The difficulty at this site is that it asks for two kinds of chemistry at once. It is largely greasy, with aromatic and aliphatic side chains that reward nonpolar cover, but it also has a strand and a loop whose backbone can still form hydrogen bonds. A few charged and polar groups sit around the edge. A binder has to bury the greasy part without leaving the polar parts unsatisfied. The target is a glycosyltransferase family 2 protein from Bacillota, and the binder is a nanobody.

Target sequence: MSKVSIIVPIYKVENFLGRCINSIVNQSYKNLEIILVDDGSPDKCGVMIDEYKKSDSRIISLHKKNGGLSDARNYGMKYVTGEYVFFLDSDDYIELDTIEYLVENIKKTMLT

Starting nanobody: QVQLQESGGGLVQAGGSLRLSCAASGTIGYYLYAGWYRQAPGKERELVASIDDGGNIYYADSVKGRFTISRDNAKNTVYLQMNSLKPEDTAVYYCAVAGDFGDHTLWFIIYWGQGTQVTVSS

The two are predicted to dock like this:
Amino acid sequence: MSKVSIIVPIYKVENFLGRCINSIVNQSYKNLEIILVDDGSPDKCGVMIDEYKKSDSRIISLHKKNGGLSDARNYGMKYVTGEYVFFLDSDDYIELDTIEYLVENIKKTMLT
Amino acid sequence: QVQLQESGGGLVQAGGSLRLSCAASGTIGYYLYAGWYRQAPGKERELVASIDDGGNIYYADSVKGRFTISRDNAKNTVYLQMNSLKPEDTAVYYCAVAGDFGDHTLWFIIYWGQGTQVTVSS
């Protein structure tokens, strides 16, 4: 089963972050590497991702000085070990079967 | 289909130099990222150096000033020049290349090399 690395850059989203992270943790596709990158958030996001790390061993919580979205994504790439990478905005969320669907789509394309 | 061929590893005495090469064959539509990672026994894989499509270069603090990443676009090859090698640099080194799947999709595949052993003796 291929590993999927999900990188979530995080800045000033304390009111949305919980729904985002929970949507990842509860994915039907289980072989995930969940890379949460706190981009120097001034709110509670930094504490929140450290707490989520305690409850799910697939989570890597990272903290850096603010550098913007692109810089935070590149920071997350430092920890990638998966064969697929998915960037998710921290104020968004995904359906339960999103990653499973994407992986299946790639396999169909490779078979044709 | 992209295939990566790594070369240049081996055994070297402390203070020596090695140059790793990673040649990509096949079609890469457009790369977003090329990087060298390493993994020592019992340790997590770590990023050593990377270069992105904007020319931004990263080095891990442990190698800064000693290692240089470069790319030869004509040969579709990524290099890691490793100088002043230390026993702590002993690891399997992996090349990684990520291509763009078009437009603005946030979903992409990373192609990993099979790894090349670097051993630095004291």

Numbering is sequential along each chain, not an antibody scheme. Structures and outcomes alike are computed: they come from predicted complexes judged at the binding interface, and nothing here is measured.

In the starting model, CDR3 does most of the work. The binder's W107 covers the target's F86 and L102, F108 pairs backbone to backbone with V85 and packs against F87, I109 meets Y84 and I106, and I110 leans on V85. Elsewhere on the binder, Y33 and Y37 reach the target's M77, L47 and Y58 cover K78, D52 hydrogen-bonds to N74, and W112 hydrogen-bonds to the backbone of G82. This design is the first reference.

Step 1 is Y33F, in CDR1. Model says Y33F leaves the interface with the target intact, so the reference stays. Tyrosine and phenylalanine both pack against the target's M77. The ring is probably what matters to this nonpolar neighbor, with the hydroxyl adding little.

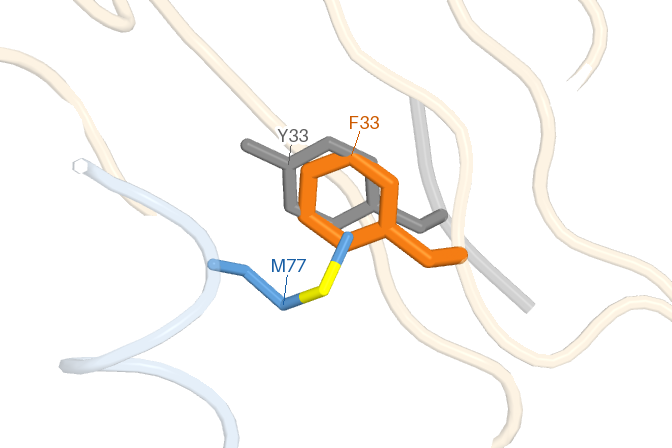
Y33F beside the target's M77, with the old side chain in gray, the new one in orange and the target in blue. The close-ups each come from a single predicted structure, whose polar contacts are dashed; a bond that most other predictions lack is treated as absent in the text.

Step 2 combines Y58F in CDR2 with L106M and W107Q in CDR3. In silico, the trio should lower affinity for the target, and the reference stays. Before the change, Y58 covers the target's K78, L106 grazes F87, and W107 packs on F86 and L102. The variant's pose is too uncertain to read new contacts. Polar glutamine may suit that greasy pocket poorly, but the three mutations cannot be separated.

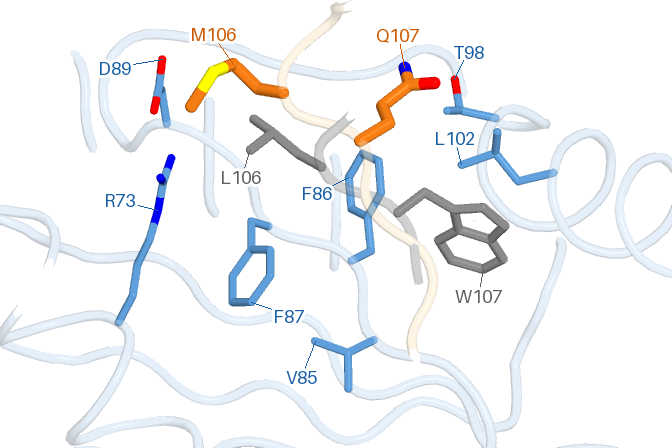
W107Q and L106M, drawn with the target's R73, V85, F86, F87, D89, T98 and L102.

Step 3 is W107L, in CDR3. The W107L variant of this binder is predicted to be no different from the reference in binding, and it is not carried forward. Leucine keeps the target's F86 and L102 and also touches Y84, V103 and I106. Nearby, the binder's R45 gains a hydrogen bond to the backbone of V80 and L106 packs on F86, while W112 loses its bond to the backbone of G82. These gains and losses may roughly cancel.

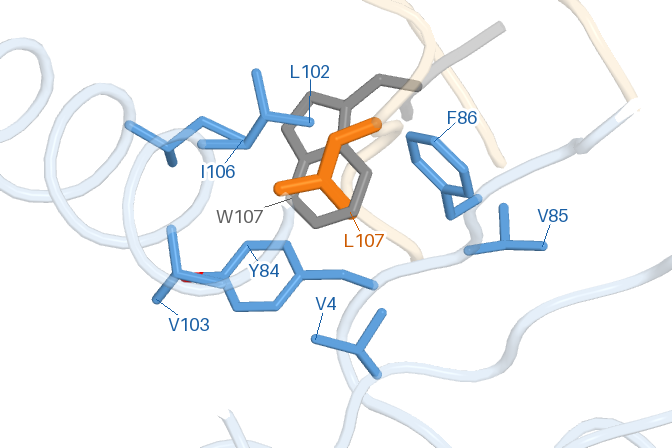
W107L among the target's V4, Y84, V85, F86, L102, V103 and I106.

Step 4 is I110H, near the end of CDR3. Model says I110H weakens the interface with the target, and the reference stays. Isoleucine packs on the target's V85, whereas the histidine variant has no pose firm enough to interpret. A more polar side chain is probably a poor trade beside valine.

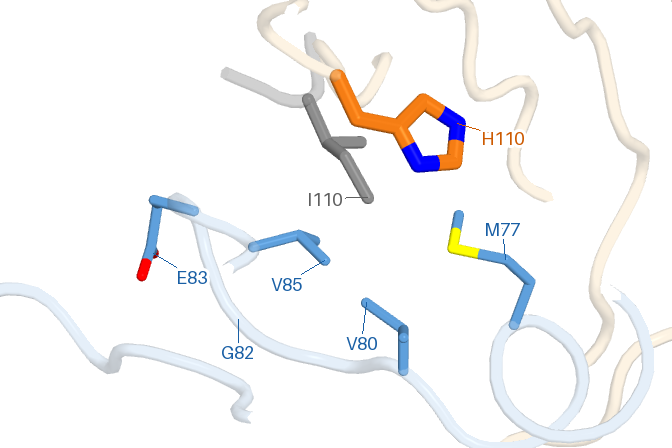
I110H, laid onto the earlier design's pose, near the target's M77, V80, G82, E83 and V85.

Step 5 is Y33T, back in CDR1. In silico, Y33T should lower affinity for the target, so it is dropped. The tyrosine's packing on the target's M77 has no dependable counterpart in the variant. Threonine keeps a hydroxyl but loses the ring, which fits the idea that the ring is the useful part.

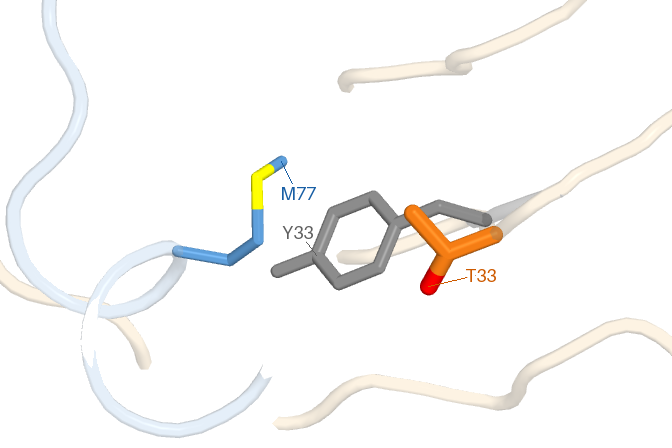
Y33T, laid onto the earlier design's pose, with the target's M77.

Step 6 is L106R, in CDR3. The L106R variant of this binder is predicted to be no different from the reference in binding, and the reference stays. Leucine only grazes the target's F87, and the arginine variant shows a backbone-to-backbone hydrogen bond with that same residue. With so little resting on the original side chain, a large change in charge probably has little to disrupt.

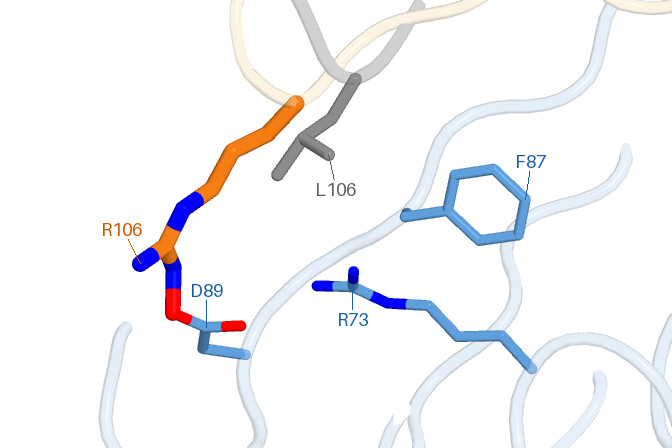
L106R near the target's R73, F87 and D89.

Step 7 combines D52E and Y58I in CDR2 with F108S in CDR3. Model says these mutations together weaken the interface with the target, and the reference is kept. They replace a hydrogen bond to the target's N74, packing on K78, and the F108 contacts with V85 and F87. None of the new side chains is placed with confidence. Small, polar serine is likely a weak substitute for phenylalanine, though the loss cannot be pinned on it alone.

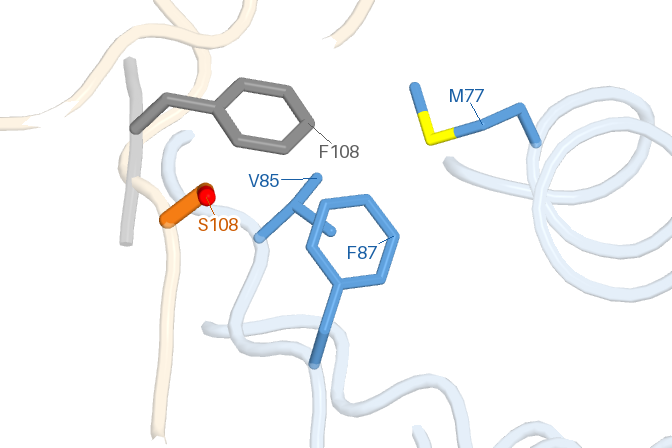
F108S with the target's M77, V85 and F87.

Step 8 is I110K, in CDR3. In silico, I110K should lower affinity for the target, and the reference stays. Isoleucine's packing on the target's V85 is replaced by a lysine that the model cannot settle. The acidic E83 is close by, but any attraction to it does not rescue the design. A charge is probably costly where the original contact is nonpolar.

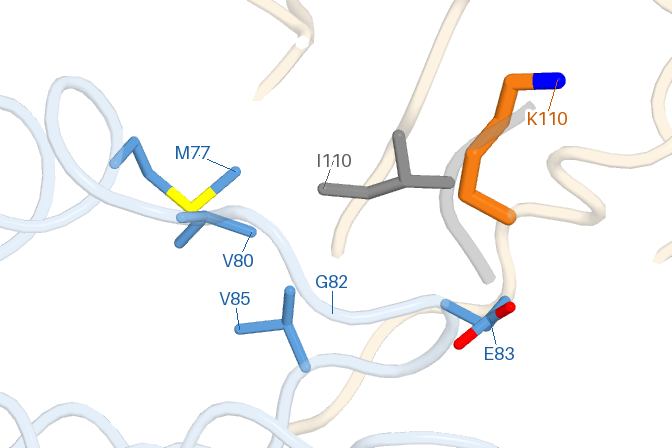
I110K, laid onto the earlier design's pose, by the target's M77, V80, G82, E83 and V85.

Step 9 is I109R, in CDR3. The I109R variant of this binder is predicted to be a stronger binder than the reference, and it becomes the new reference. Arginine still packs on the target's Y84 but gives up I106. The listed contacts therefore shrink, and they do not explain the gain.

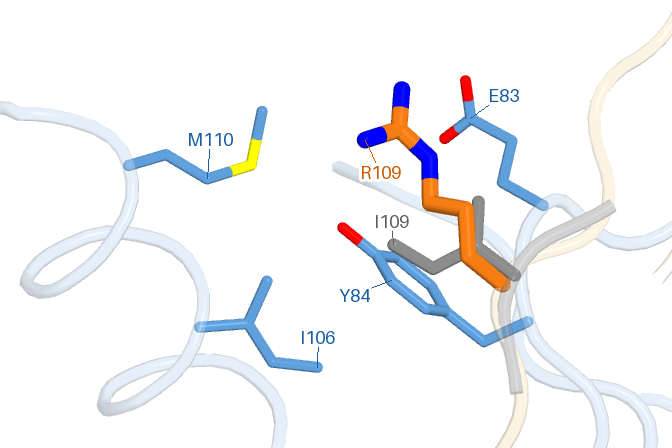
I109R with the target's E83, Y84, I106 and M110.

Step 10 is F108Y, in CDR3. Model says F108Y weakens the interface with the target, and the reference stays. In the current reference, F108 packs on both V85 and F87 of the target and pairs with V85 through the backbone. Tyrosine keeps the backbone bond and the F87 contact but loses its packing on V85. The added polar hydroxyl may be unwelcome there.

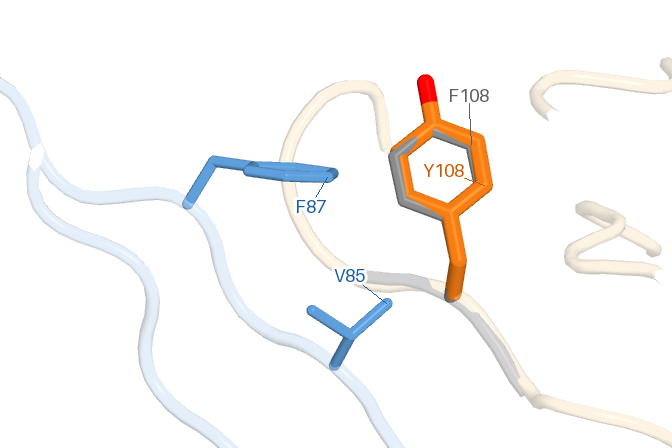
F108Y beside the target's V85 and F87.

Step 11 combines N56L in CDR2 with H104S and L106N in CDR3. In silico, the three together should raise affinity for the target, and they are carried forward as the new reference. L56 now brushes the target's N74, where N56 has no steady contact, and position 104 touches nothing steadily before or after. N106 keeps the backbone bond and packing with F87 and adds F86, while the binder's W107 gains V85. The extra packing may help, but credit cannot be divided among the three.

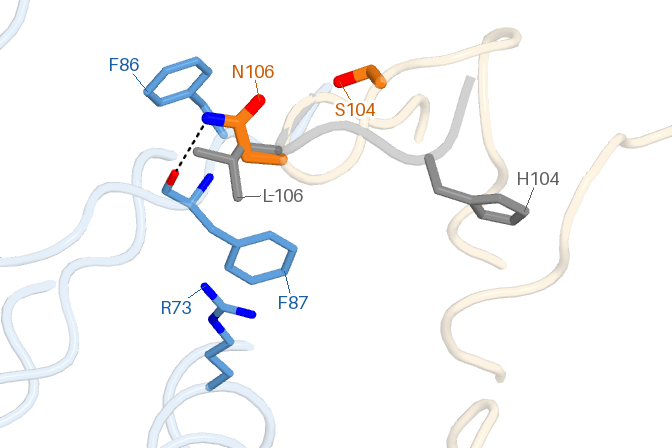
L106N and H104S, with the target's R73, F86 and F87.

Step 12 combines Y33F, L56P and I110V. The triple variant of this binder is predicted to be a weaker binder than the reference, which stays. F33 loses its steady hold on the target's M77, and P56 loses the light touch on N74. V110 keeps its backbone bond to E83 and some packing there, but drops V80, Y84 and V85. Contacts from the binder's L32 to F87, Y37 to K78 and D52 to N74 also go. Valine's smaller size may contribute, though the mutations are not isolated.

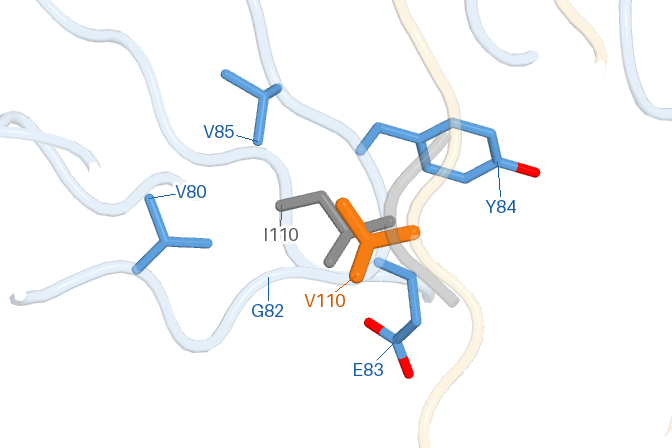
I110V near the target's V80, G82, E83, Y84 and V85.

Step 13 is W107V, in CDR3. Model says W107V greatly weakens the interface with the target, so the reference stays. Tryptophan spans the target's V4, Y84, V85, F86, L102, V103 and I106, while valine reaches only L102 and I106. A new salt bridge from the binder's R109 to E83 does not make up for this. Nonpolar character alone seems insufficient when the side chain is this small.

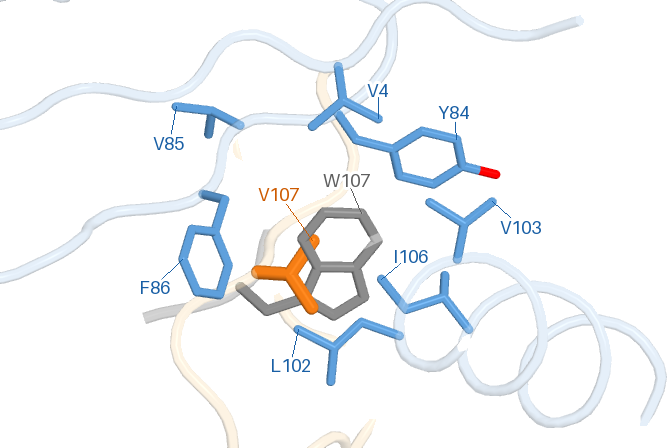
W107V within the target's V4, Y84, V85, F86, L102, V103 and I106.

Step 14 combines Y58P in CDR2 with N106T and W107L in CDR3. In silico, this set should lower affinity for the target by a wide margin, and it is rejected. P58 trades a light touch on the target's K78 for one on N74. T106 keeps F86 but loses both the packing and the backbone bond with F87. L107 gives up V4, V85 and I106. The binder's F101 and I110 lose contacts too, and L56 packing on N74 is small compensation. Lost bulk at 107 is a likely factor, but not an isolated one.

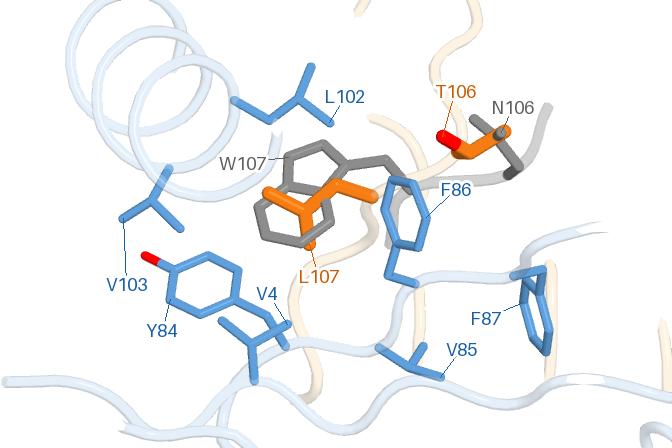
W107L and N106T, with the target's V4, Y84, V85, F86, F87, L102 and V103.

Step 15 is Y33F alone, on the current reference. The Y33F variant of this binder is predicted to be a stronger binder than the reference, and it becomes the new reference. Both rings pack on the target's M77, so the contact list does not account for the gain. Losing a polar hydroxyl beside a nonpolar side chain may help, though the same mutation is neutral in step 1, so the benefit appears to depend on the surrounding design.

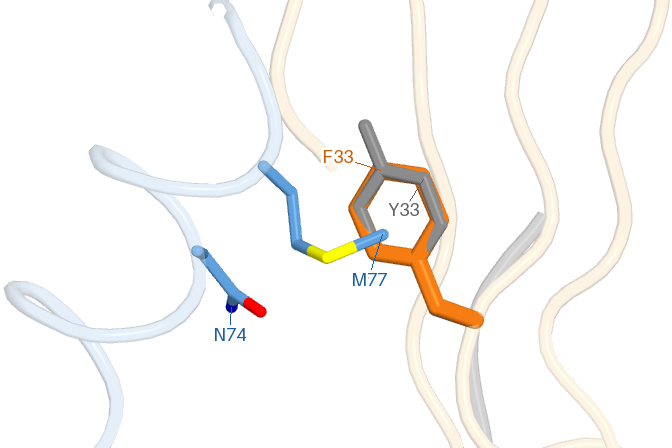
Y33F near the target's N74 and M77.

Step 16 is W107L alone, in CDR3. Model says W107L weakens the interface with the target, and the reference is retained. Leucine holds every target residue that tryptophan packs on except V4. Around it, the binder's N106 loses packing on F87 and F108 loses V85, while T105 gains L102. Leucine is nonpolar but smaller, which probably leaves the pocket less well filled.

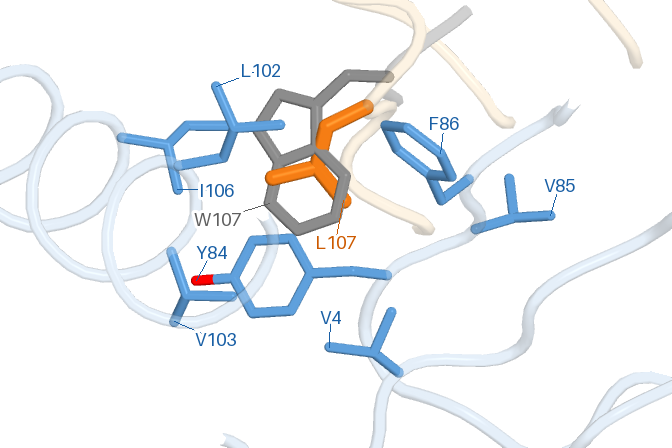
W107L with the target's V4, Y84, V85, F86, L102, V103 and I106.

Step 17 is F108Y again, now on the current reference. In silico, F108Y should not alter affinity for the target, and the reference stays. This time tyrosine keeps everything phenylalanine has: the backbone bond with the target's V85 and packing on V85 and F87. That retained packing may be why the hydroxyl is tolerated here and not in step 10.

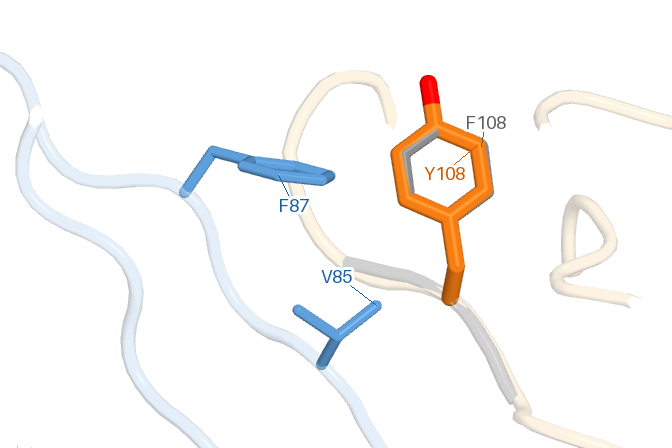
F108Y by the target's V85 and F87.

Step 18 is I110L, in CDR3. The I110L variant of this binder is predicted to be a far weaker binder than the reference, and it is not adopted. Leucine keeps the backbone bond to the target's E83 and the packing on V85, but loses packing on V80, E83 and Y84. The binder's L32 also lets go of F87, and N106 of F86. The two side chains are equally greasy and equal in size, so the difference probably lies in their shape.

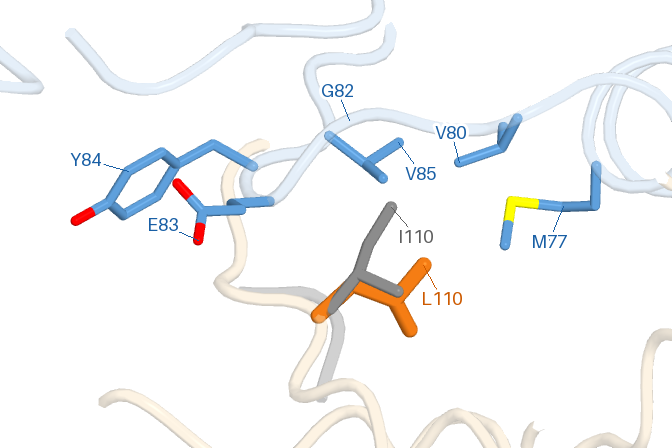
I110L among the target's M77, V80, G82, E83, Y84 and V85.

The best design is therefore the one from step 15. It carries Y33F, N56L, H104S, L106N and I109R, and is predicted to bind far better than the starting nanobody.

Final sequence: QVQLQESGGGLVQAGGSLRLSCAASGTIGYYLFAGWYRQAPGKERELVASIDDGGLIYYADSVKGRFTISRDNAKNTVYLQMNSLKPEDTAVYYCAVAGDFGDSTNWFRIYWGQGTQVTVSS

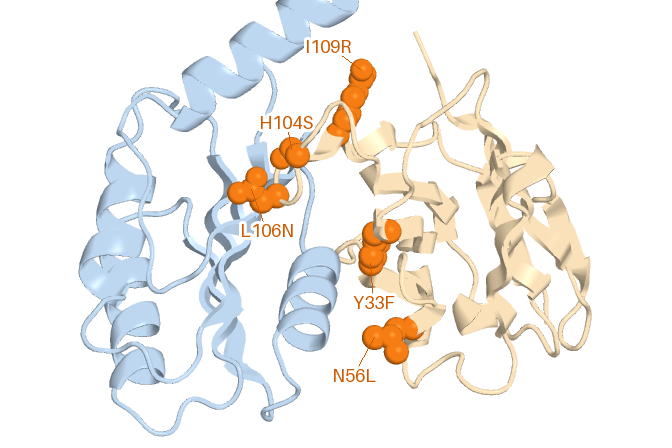
The whole final complex, with the target in pale blue, the binder in pale orange and the side chains that differ from the start as orange spheres.

What this target wants, as far as the predictions go, is a broad nonpolar CDR3 that also pairs with the strand backbone. Position 107 favors tryptophan: leucine is neutral in the starting design but costly later, and valine is far worse. Position 110 favors isoleucine, since histidine, lysine and leucine all lose ground, as does valine in a mixed set. Position 108 favors phenylalanine. Tyrosine is tolerable only when packing on the target's V85 survives, and serine fails in company with other changes.

Position 33 wants an aromatic ring against M77, with phenylalanine neutral or better on its own and threonine worse. Arginine at 109 is favored for reasons the contacts leave open. Asparagine at 106 belongs to a successful trio, and in the final model it bonds to the backbone of F87 through both its own backbone and its side chain, but its separate value is untested. So are those of L56 and S104.

At the edges, keeping D52 near N74 and W112 on the backbone of G82 looks prudent. The only swap at D52 comes in a losing set, and W112 is never mutated. Replacements at Y58 also appear only in losing sets, so they are unproven rather than excluded. The main things to avoid are shrinking the side chain at 107, putting polar or charged groups at 110, and assuming that a mutation judged in one background will behave the same in another.